Antibody Fv variants against a PepSY domain-containing protein

The starting design was an antibody Fv modelled against a PepSY domain-containing protein from Betaproteobacteria, where it sat over a helix and the loop leading into it.

Target sequence: MKIATLLAITTLAASSFSMADNYYCATHPKSEWLAGSVAHTKIVAMGYKVKEFKESGNCYKIEGWNKEGQKVDVYFDPKTLDLVKSKLDD

Starting design: VH: QVQLVQSGAEVKKPGSSVKVSCKASGGSIDYGFIHWVRQAPGQGLEWMGIIYPSSGKPYYNQRFKGRVTITADESTSTAYMELSSLRSEDTAVYYCARQGLGDGLALAMDVWGQGTLVTVSS VL: DIVMTQTPLSLSVTPGQPASISCRSSQSLVLPDGTTLLHWYLQKPGQSPQLLIYEASNRFSGVPDRFSGSGSGTDFTLKISRVEAEDVGVYYCMQNLLSPPTFGQGTKLEIK

Predicted structure:
């Protein structure tokens, strides 16, 4: 008699369509991520006003304003600080 | 012109917790990041973690793995560091330090609190 | 973690003579844009650390010009052209390129 091992399938699709995280960036081990305070300072030097800075999936993400004063969500590669994605926020 | 003023020295027993405060004053509303750094007697400097006072997002040195909690109260311009499950090896001076924002500011910690001695002994 | 190694760990200097402190990192501290994330601090006796040099070579506000920083990649030097009595303390290099930020062991400077 074989006992069937039921794999507990953790379904994420039903409760969080977007998963709250965006995986736009290249995957890097956390040990290779720039220190967050350095990343933030460099992003400000690019001309952004930063309202919120956080990790979002495999990116550093800011919510703030660009040089033109438009409200934006911007995603940066956490190792290189390359701009990966910028979204106007209305 | 930003100044960081920390809470006073504490004596703690092993297994307890300590919470150190760091109040920013001196007129600048944007005082940047608050770092926490400790120094055991006669030893070097060890980085513990960082918080953005406005966002409340902390990041920790994994060496402390779940024992450190860093918070901030924006309304009082005060950051806090709590270290739990204290051991005698946690006897140290605990510093808060600011890393500022904006043009011409260093990418380093430019303003330091006076330090808080925490002694852990039975 | 990036390991920061300072030499010497201690030195005694006659006032007016130069001093030199070396710091070596276990990996490059240079960002693609050329920014070098290596900083120097002085902790005077009984005091908190204070920033001296940021980004390898920039003197922080109020730091005398007898202090200078140099180096790139993994090898860095802090120089004091003429040591004064107020320069006594422990000097630390620090990197914040990667988390966690890390410090060298410190170099104690004394007057002889």
């Amino acid at each position: 008699m074989k006992i069937a091992t039921l794999l507990a399938i953790t379904t994420l699709a039903a409760s969080s369509f977007s998963m709250a995280d965006n995986y736009y960036c290249a995957t890097h081990p956390k040990s290779e991520w720039l220190a967050g305070s350095v990343a933030h300072t460099k992003i400000v030097a690019m001309g952004y006003k930063v309202k919120e800075f956080k990790e979002s999936g495999n990116c550093y993400k800011i919510e703030g304003w660009n040089k033109e004063g438009q409200k934006v969500d911007v995603y940066f590669d956490p190792k290189t600080l390359d701009l990966v994605k910028s979204k106007l926020d209305d | 012109q930003v100044q960081l003023v920390q809470s006073g020295a504490e004596v703690k027993k092993p297994g307890s917790s300590v919470k150190v405060s760091c109040k920013a004053s001196g007129g600048s509303i944007d005082y940047g990041f608050i770092h926490w750094v400790r120094q055991a007697p006669g030893q070097g400097l060890e980085w513990m973690g960082i918080i953005y006072p406005s966002s409340g997002k902390p990041y920790y040195n994994q060496r402390f793995k779940g024992r450190v909690t860093i918070t901030a109260d924006e309304s009082t311009s005060t950051a806090y560091m709590e270290l739990s499950s204290l051991r005698s090896e946690d006897t140290a001076v605990y510093y808060c330090a600011r890393q500022g924002l904006g043009d011409g500011l260093a990418l380093a910690m430019d303003v330091w609190g006076q330090g808080t001695l925490v002694t852990v002994s039975s | 973690d990036i390991v920061m190694t300072q030499t010497p760990l201690s030195l005694s200097v006659t006032p007016g003579q130069p001093a030199s402190i070396s710091c070596r990192s276990s990996q490059s501290l240079v960002l693609p844009d050329g920014t070098t994330l290596l900083h120097w601090y002085l902790q005077k006796p009984g005091q908190s650390p204070q920033l001296l040099i940021y980004e390898a070579s920039n003197r922080f506000s109020g730091v005398p010009d007898r202090f200078s920083g140099s180096g790139s990649g993994t090898d860095f030097t802090l120089k004091i052209s003429r040591v004064e009595a107020e320069d006594v303390g422990v000097y630390y290099c620090m990197q914040n390129l990667l988390s966690p930020p890390t410090f060298g062991q410190g170099t104690k400077l004394e007057i002889k």

All structures here were predicted, and every effect on binding was a computed judgement of the interface rather than a measurement. Numbering is sequential along each chain.

From VH, Phe33 rested on target Ser37 and His40, Gln99 hydrogen-bonded to Ser37, Leu101 met His40 and Leu107 met Thr41. VH Tyr52 hydrogen-bonded to the backbone of target Gly36 and touched Phe53, while VH Tyr59 reached target Glu55. From VL, Leu31 and Leu37 lay against target Leu34 and Val38, respectively. Target Lys42 formed a salt bridge with VL Asp33 and a hydrogen bond with VL Thr35, and the backbones of VL Leu97 and target Ala35 shared a hydrogen bond. Each candidate was made from the current lead and compared with it, beginning with this design.

The first candidate, VH F33L, replaced the CDR-H1 ring resting on target Ser37 and His40. It ranked worse. The model could not place this variant reliably, so its contacts were unknown, but leucine may have covered that stretch of helix less well than a flat aromatic ring.

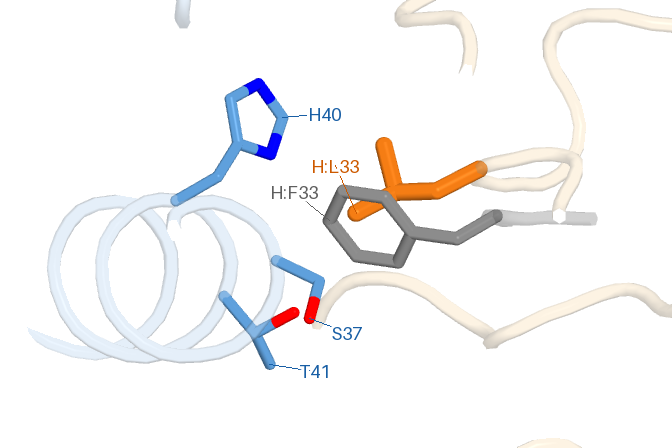
VH F33L near target Ser37, His40 and Thr41, with the old side chain in gray, the new one in orange and target residues in blue. In every panel, a dashed line is a polar contact in that particular model; the text goes by what most predictions agree on, which may be fewer bonds.

VL L37F enlarged the CDR-L1 leucine that lay against target Val38. Computed binding went down, and no dependable pose emerged. Both side chains are hydrophobic, so the size or rigidity of the ring was the likelier problem.

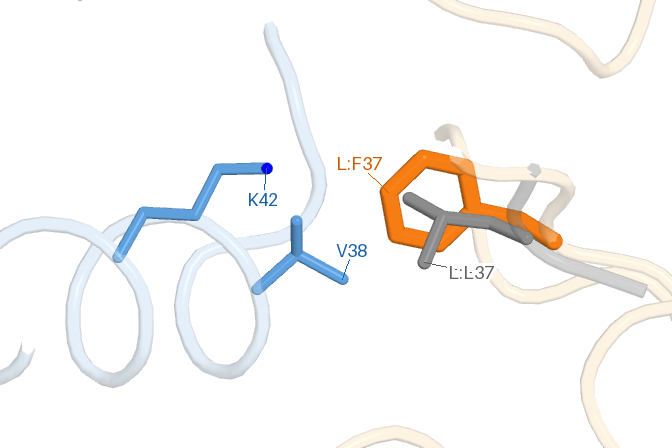
VL L37F beside target Val38 and Lys42.

In CDR-L3, VL L98Y changed a leucine that only grazed target residues Ser31 through Ala35. The predicted effect was negative. The complex was too uncertain to show why, though a bulky tyrosine might have been hard to accommodate along that segment.

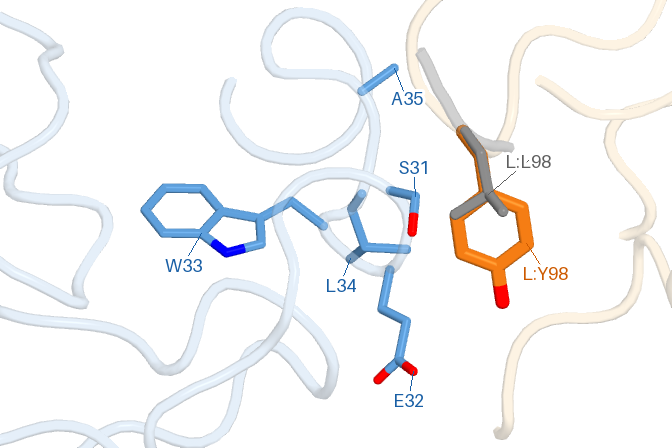
VL L98Y with the target segment from Ser31 to Ala35.

Next door, VL S99N lengthened a serine in faint contact with target Trp33 and Ala35. Predicted affinity was higher, and this candidate became the current lead. The asparagine settled against target Ala35, suggesting that its extra reach closed a small gap while keeping the position polar.

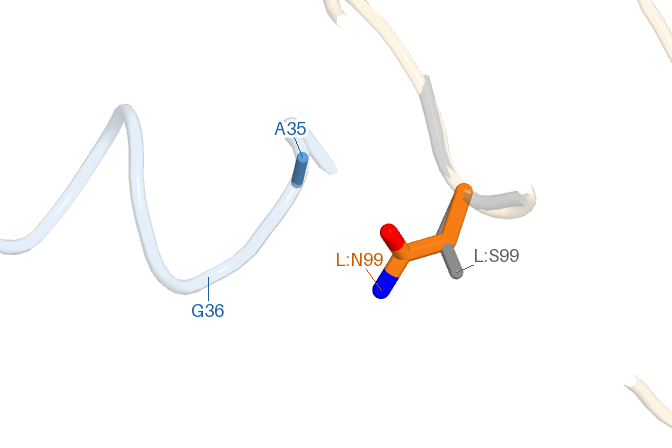
VL S99N next to target Ala35 and Gly36.

VL N96I put a hydrophobic side chain in place of a CDR-L3 asparagine that brushed target Ala35 and Val38. The ranking was essentially unchanged, and the mutation was not kept. Isoleucine only skimmed those residues and target Ser37. Elsewhere, VH Tyr59 picked up contact with target Glu55, and VL Leu31 with target Val38 and Lys42, but these differences from the current lead brought no net benefit.

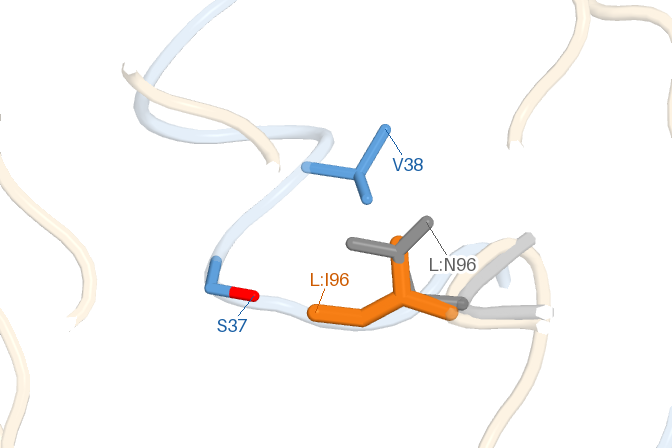
VL N96I with target Ser37 and Val38.

VL L97D introduced a charge at the CDR-L3 leucine that leaned on target Leu34 and made the backbone hydrogen bond to Ala35. Computed binding fell sharply. No trustworthy pose was obtained, but a carboxylate would plausibly be a poor partner for target Leu34, giving up hydrophobic contact and being costly to shield from water.

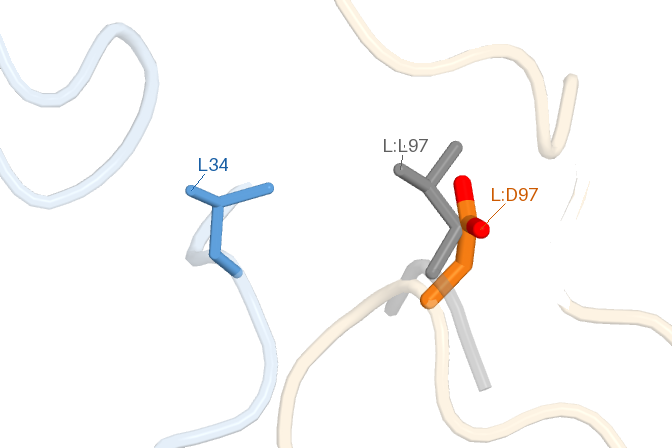
VL L97D beside target Leu34.

VH F33Y added a hydroxyl to the ring lying on target Ser37 and His40. This candidate ranked better and became the current lead, now carrying VH F33Y + VL S99N. Tyrosine kept both contacts and added a hydrogen bond to target His40. VH Leu101 also reached target Val44, and VL Pro32 reached target Thr80. The gain probably came from adding a polar bond without sacrificing the ring, although the other new contacts may have contributed.

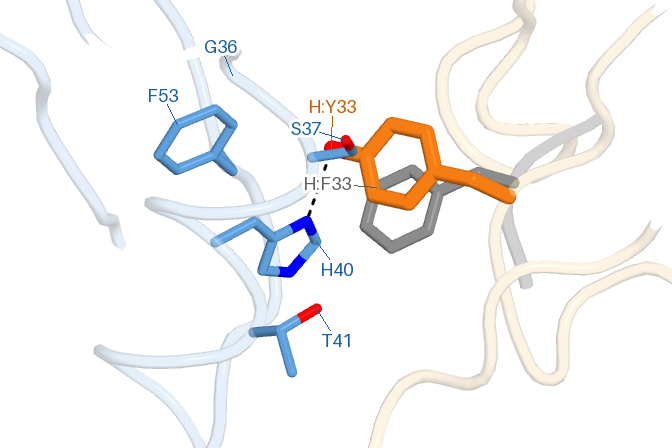
VH F33Y among target Gly36, Ser37, His40, Thr41 and Phe53.

VH Y33S exchanged that tyrosine, with its contacts to target Ser37 and His40, for a small residue that also bears a hydroxyl. Predicted affinity was much lower, and the variant had no well-defined placement. A hydroxyl so close to the backbone presumably could neither reach as far nor replace the surface of the ring.

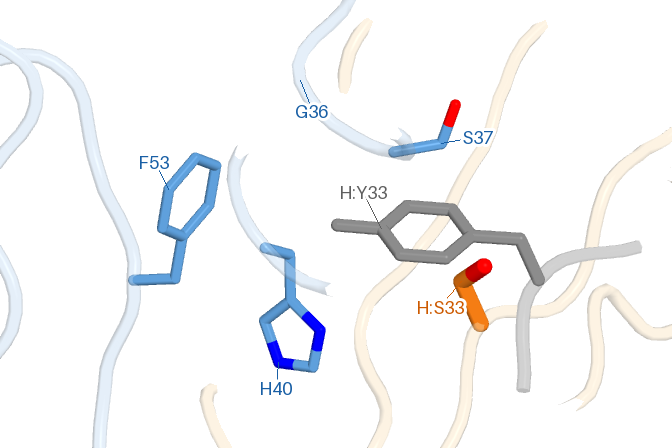
VH Y33S with target Gly36, Ser37, His40 and Phe53.

With VH Y33V, a compact hydrophobic residue took the place of the same ring over target Ser37 and His40. The candidate ranked far worse. Its contacts could not be read with confidence, but the result suggested, as leucine had, that hydrophobicity alone was not enough here.

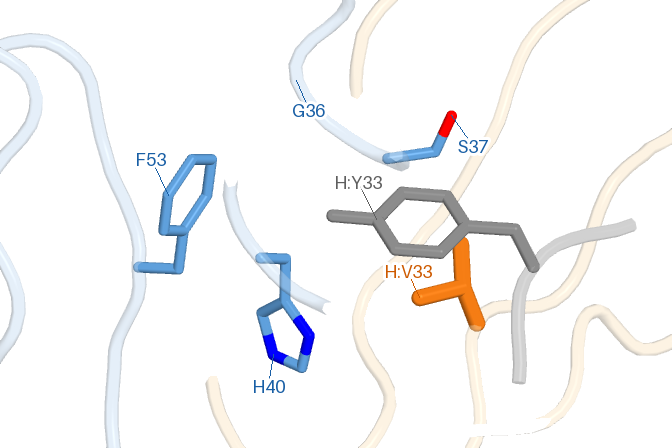
VH Y33V facing target Gly36, Ser37, His40 and Phe53.

In CDR-H3, VH L107E made an acid of the leucine that touched target Thr41 and Lys42 in the current lead. The predicted effect was strongly negative. Glutamate stayed against target Lys42 and formed a salt bridge with it, but lost Thr41. The new charge pair apparently did not repay the lost nonpolar contact and the cost of desolvation, perhaps because VL Asp33 already offered that lysine a partner.

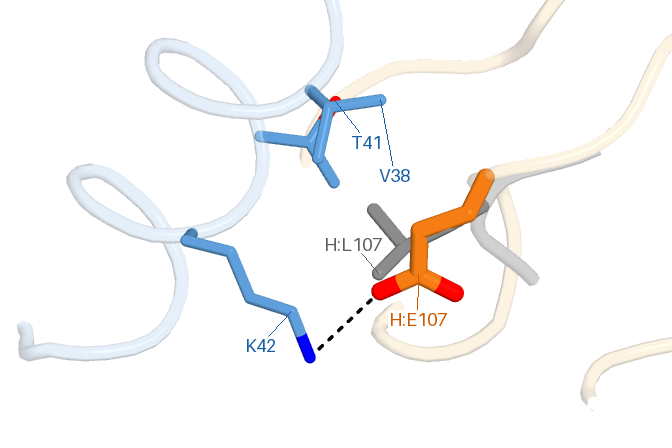
VH L107E near target Val38, Thr41 and Lys42.

VH Y33N substituted a short amide for the tyrosine that covered target Ser37 and hydrogen-bonded to His40. Computed binding dropped steeply, and the model settled on no reliable arrangement. Like serine, asparagine can form hydrogen bonds, but it probably lacked the length and flat face that suited this site.

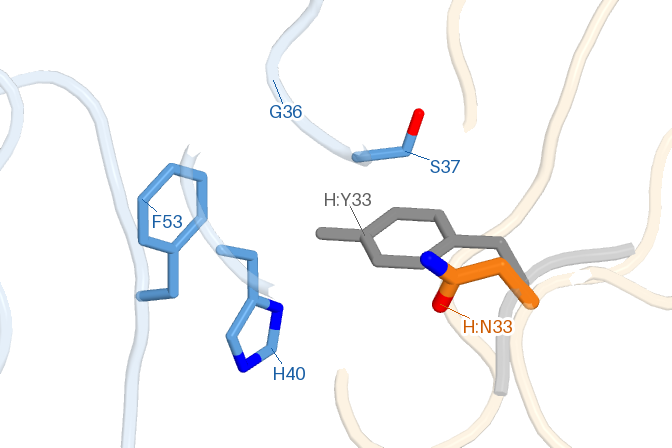
VH Y33N laid onto the earlier design's pose, with target Gly36, Ser37, His40 and Phe53.

VL L98G removed a side chain that, in the current lead, rested against target Glu32. This ranked much worse and left the pose uncertain. Glycine may have both given up that contact and loosened CDR-L3. Together with the tyrosine result, it pointed to a preference for a medium-sized side chain.

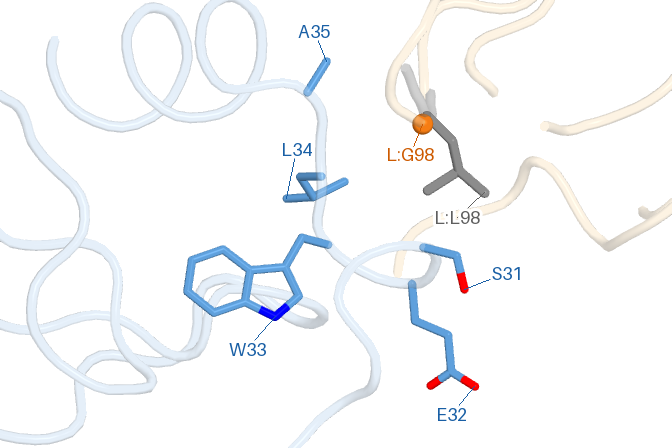
VL L98G alongside target Ser31, Glu32, Trp33, Leu34 and Ala35.

VH G104D added an acidic side chain at a CDR-H3 glycine with no consistent target contact. The predicted effect was neutral, so the current lead stood. Aspartate did not engage the target either, which likely explained why the charge was tolerated.

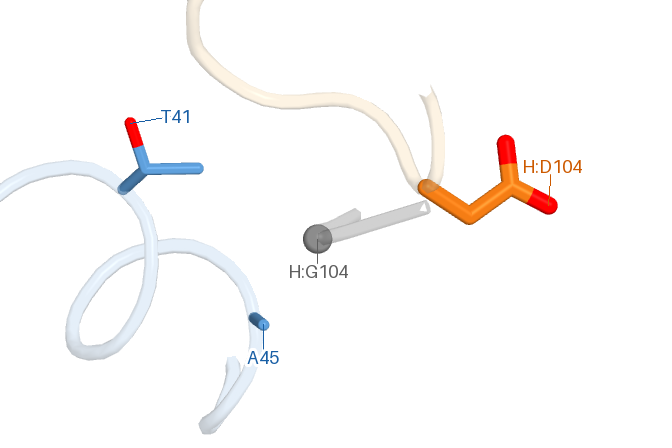
VH G104D shown with target Thr41 and Ala45.

VH Q99A trimmed the CDR-H3 glutamine that hydrogen-bonded to target Ser37. Predicted affinity was far lower. Alanine made no lasting contact with the target, implying that the hydrogen bond, and perhaps the space the glutamine filled, mattered a great deal.

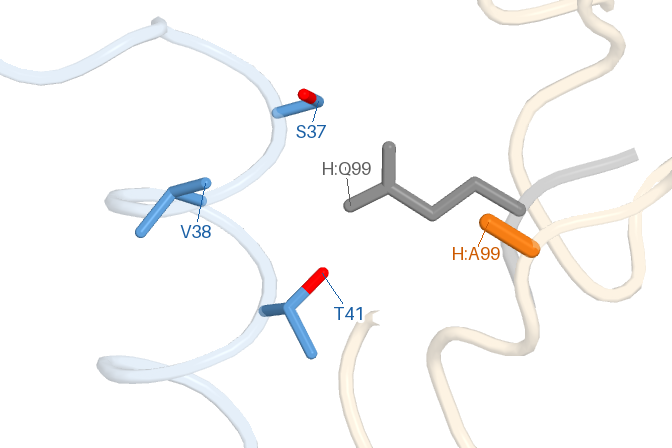
VH Q99A near target Ser37, Val38 and Thr41.

VH L107Y placed an aromatic ring where leucine met target Thr41 and Lys42. Computed binding went down. Tyrosine kept both contacts, while VH Leu101 lost touch with target Val44. The larger ring may have shifted CDR-H3, though the contacts gave only a partial explanation. The penalty was milder than with glutamate, consistent with some value in keeping target Thr41 covered.

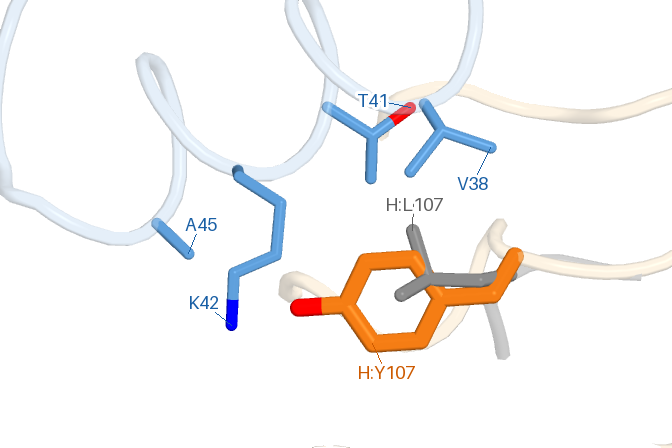
VH L107Y among target Val38, Thr41, Lys42 and Ala45.

VL N99S restored the original serine in place of the asparagine lying against target Ala35. The reversion ranked worse, and asparagine was retained. Serine again made only glancing contact with Ala35, supporting the idea that the longer side chain helped, this time with VH Tyr33 present.

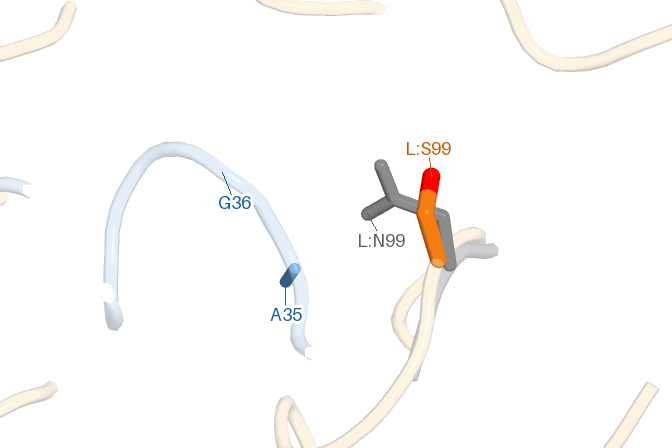
VL N99S beside target Ala35 and Gly36.

VH L101K put a positive charge at the CDR-H3 leucine spanning target His40, Thr41 and Val44. The predicted effect was large and negative. Lysine held none of those contacts, probably because its charged tip favored solvent over a helix face better matched by a nonpolar side chain.

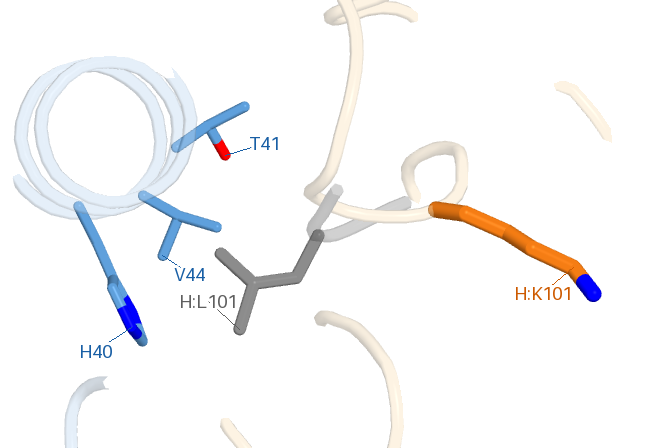
VH L101K with target His40, Thr41 and Val44.

VL L97I swapped in an isomer of the leucine that touched target Leu34 and shared a backbone hydrogen bond with Ala35. Predicted affinity was much higher, and the candidate became the current lead. Isoleucine kept both interactions, while VL Leu31 gained contact with target Val38 and VH Leu101 lost target Val44. These small shifts did not readily explain so large a gain. Branching nearer the backbone may have steadied the loop or improved the fit while preserving the hydrophobic character that aspartate lacked.

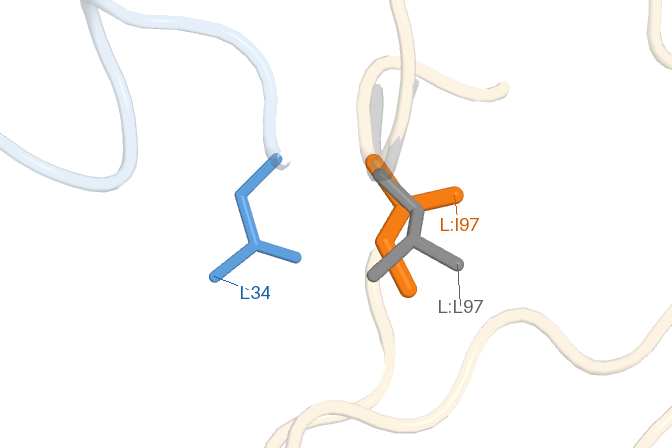
VL L97I next to target Leu34.

The best design overall was therefore VH F33Y + VL L97I + VL S99N. It ranked far better than the start, and its interface was predicted with confidence.

Final design: VH: QVQLVQSGAEVKKPGSSVKVSCKASGGSIDYGYIHWVRQAPGQGLEWMGIIYPSSGKPYYNQRFKGRVTITADESTSTAYMELSSLRSEDTAVYYCARQGLGDGLALAMDVWGQGTLVTVSS VL: DIVMTQTPLSLSVTPGQPASISCRSSQSLVLPDGTTLLHWYLQKPGQSPQLLIYEASNRFSGVPDRFSGSGSGTDFTLKISRVEAEDVGVYYCMQNILNPPTFGQGTKLEIK

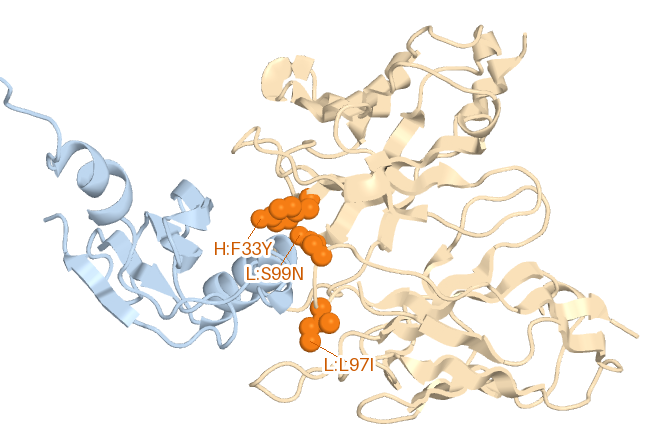
The whole final complex, with the target in pale blue, the binder in pale orange and the side chains that differ from the start as orange spheres.

Against this target, the predictions favored a binder that covered the helix around Ser37 to Lys42, and the loop before it, with well-fitted hydrophobic side chains and a few specific polar bonds. VH position 33 did best with an aromatic ring, preferably tyrosine, lying over target Ser37 and hydrogen-bonding to His40. VH Gln99 supplied the bond to target Ser37, and leucines at VH 101 and 107 suited the surface around target Thr41.

On VL, the predictions favored isoleucine at 97 against target Leu34, with its backbone bonded to Ala35, leucine at 98 against target Glu32, and asparagine at 99 against target Ala35. Leucine was also preferred to phenylalanine at VL 37, beside target Val38. VL Leu31, Asp33 and Thr35 engaged target Lys42, and VL Pro32 met target Thr80, but these positions were never varied, so their importance remained untested.

The changes to avoid were loss of the ring at VH 33, truncation at VH 99 or VL 98, and bulky aromatics at VL 37, VL 98 or VH 107. The charges tried at VL 97, VH 101 and VH 107 all lowered computed binding sharply, even when a salt bridge formed. VL 96 and VH 104, which had little or no target contact, each tolerated the one substitution tried but gained nothing from it.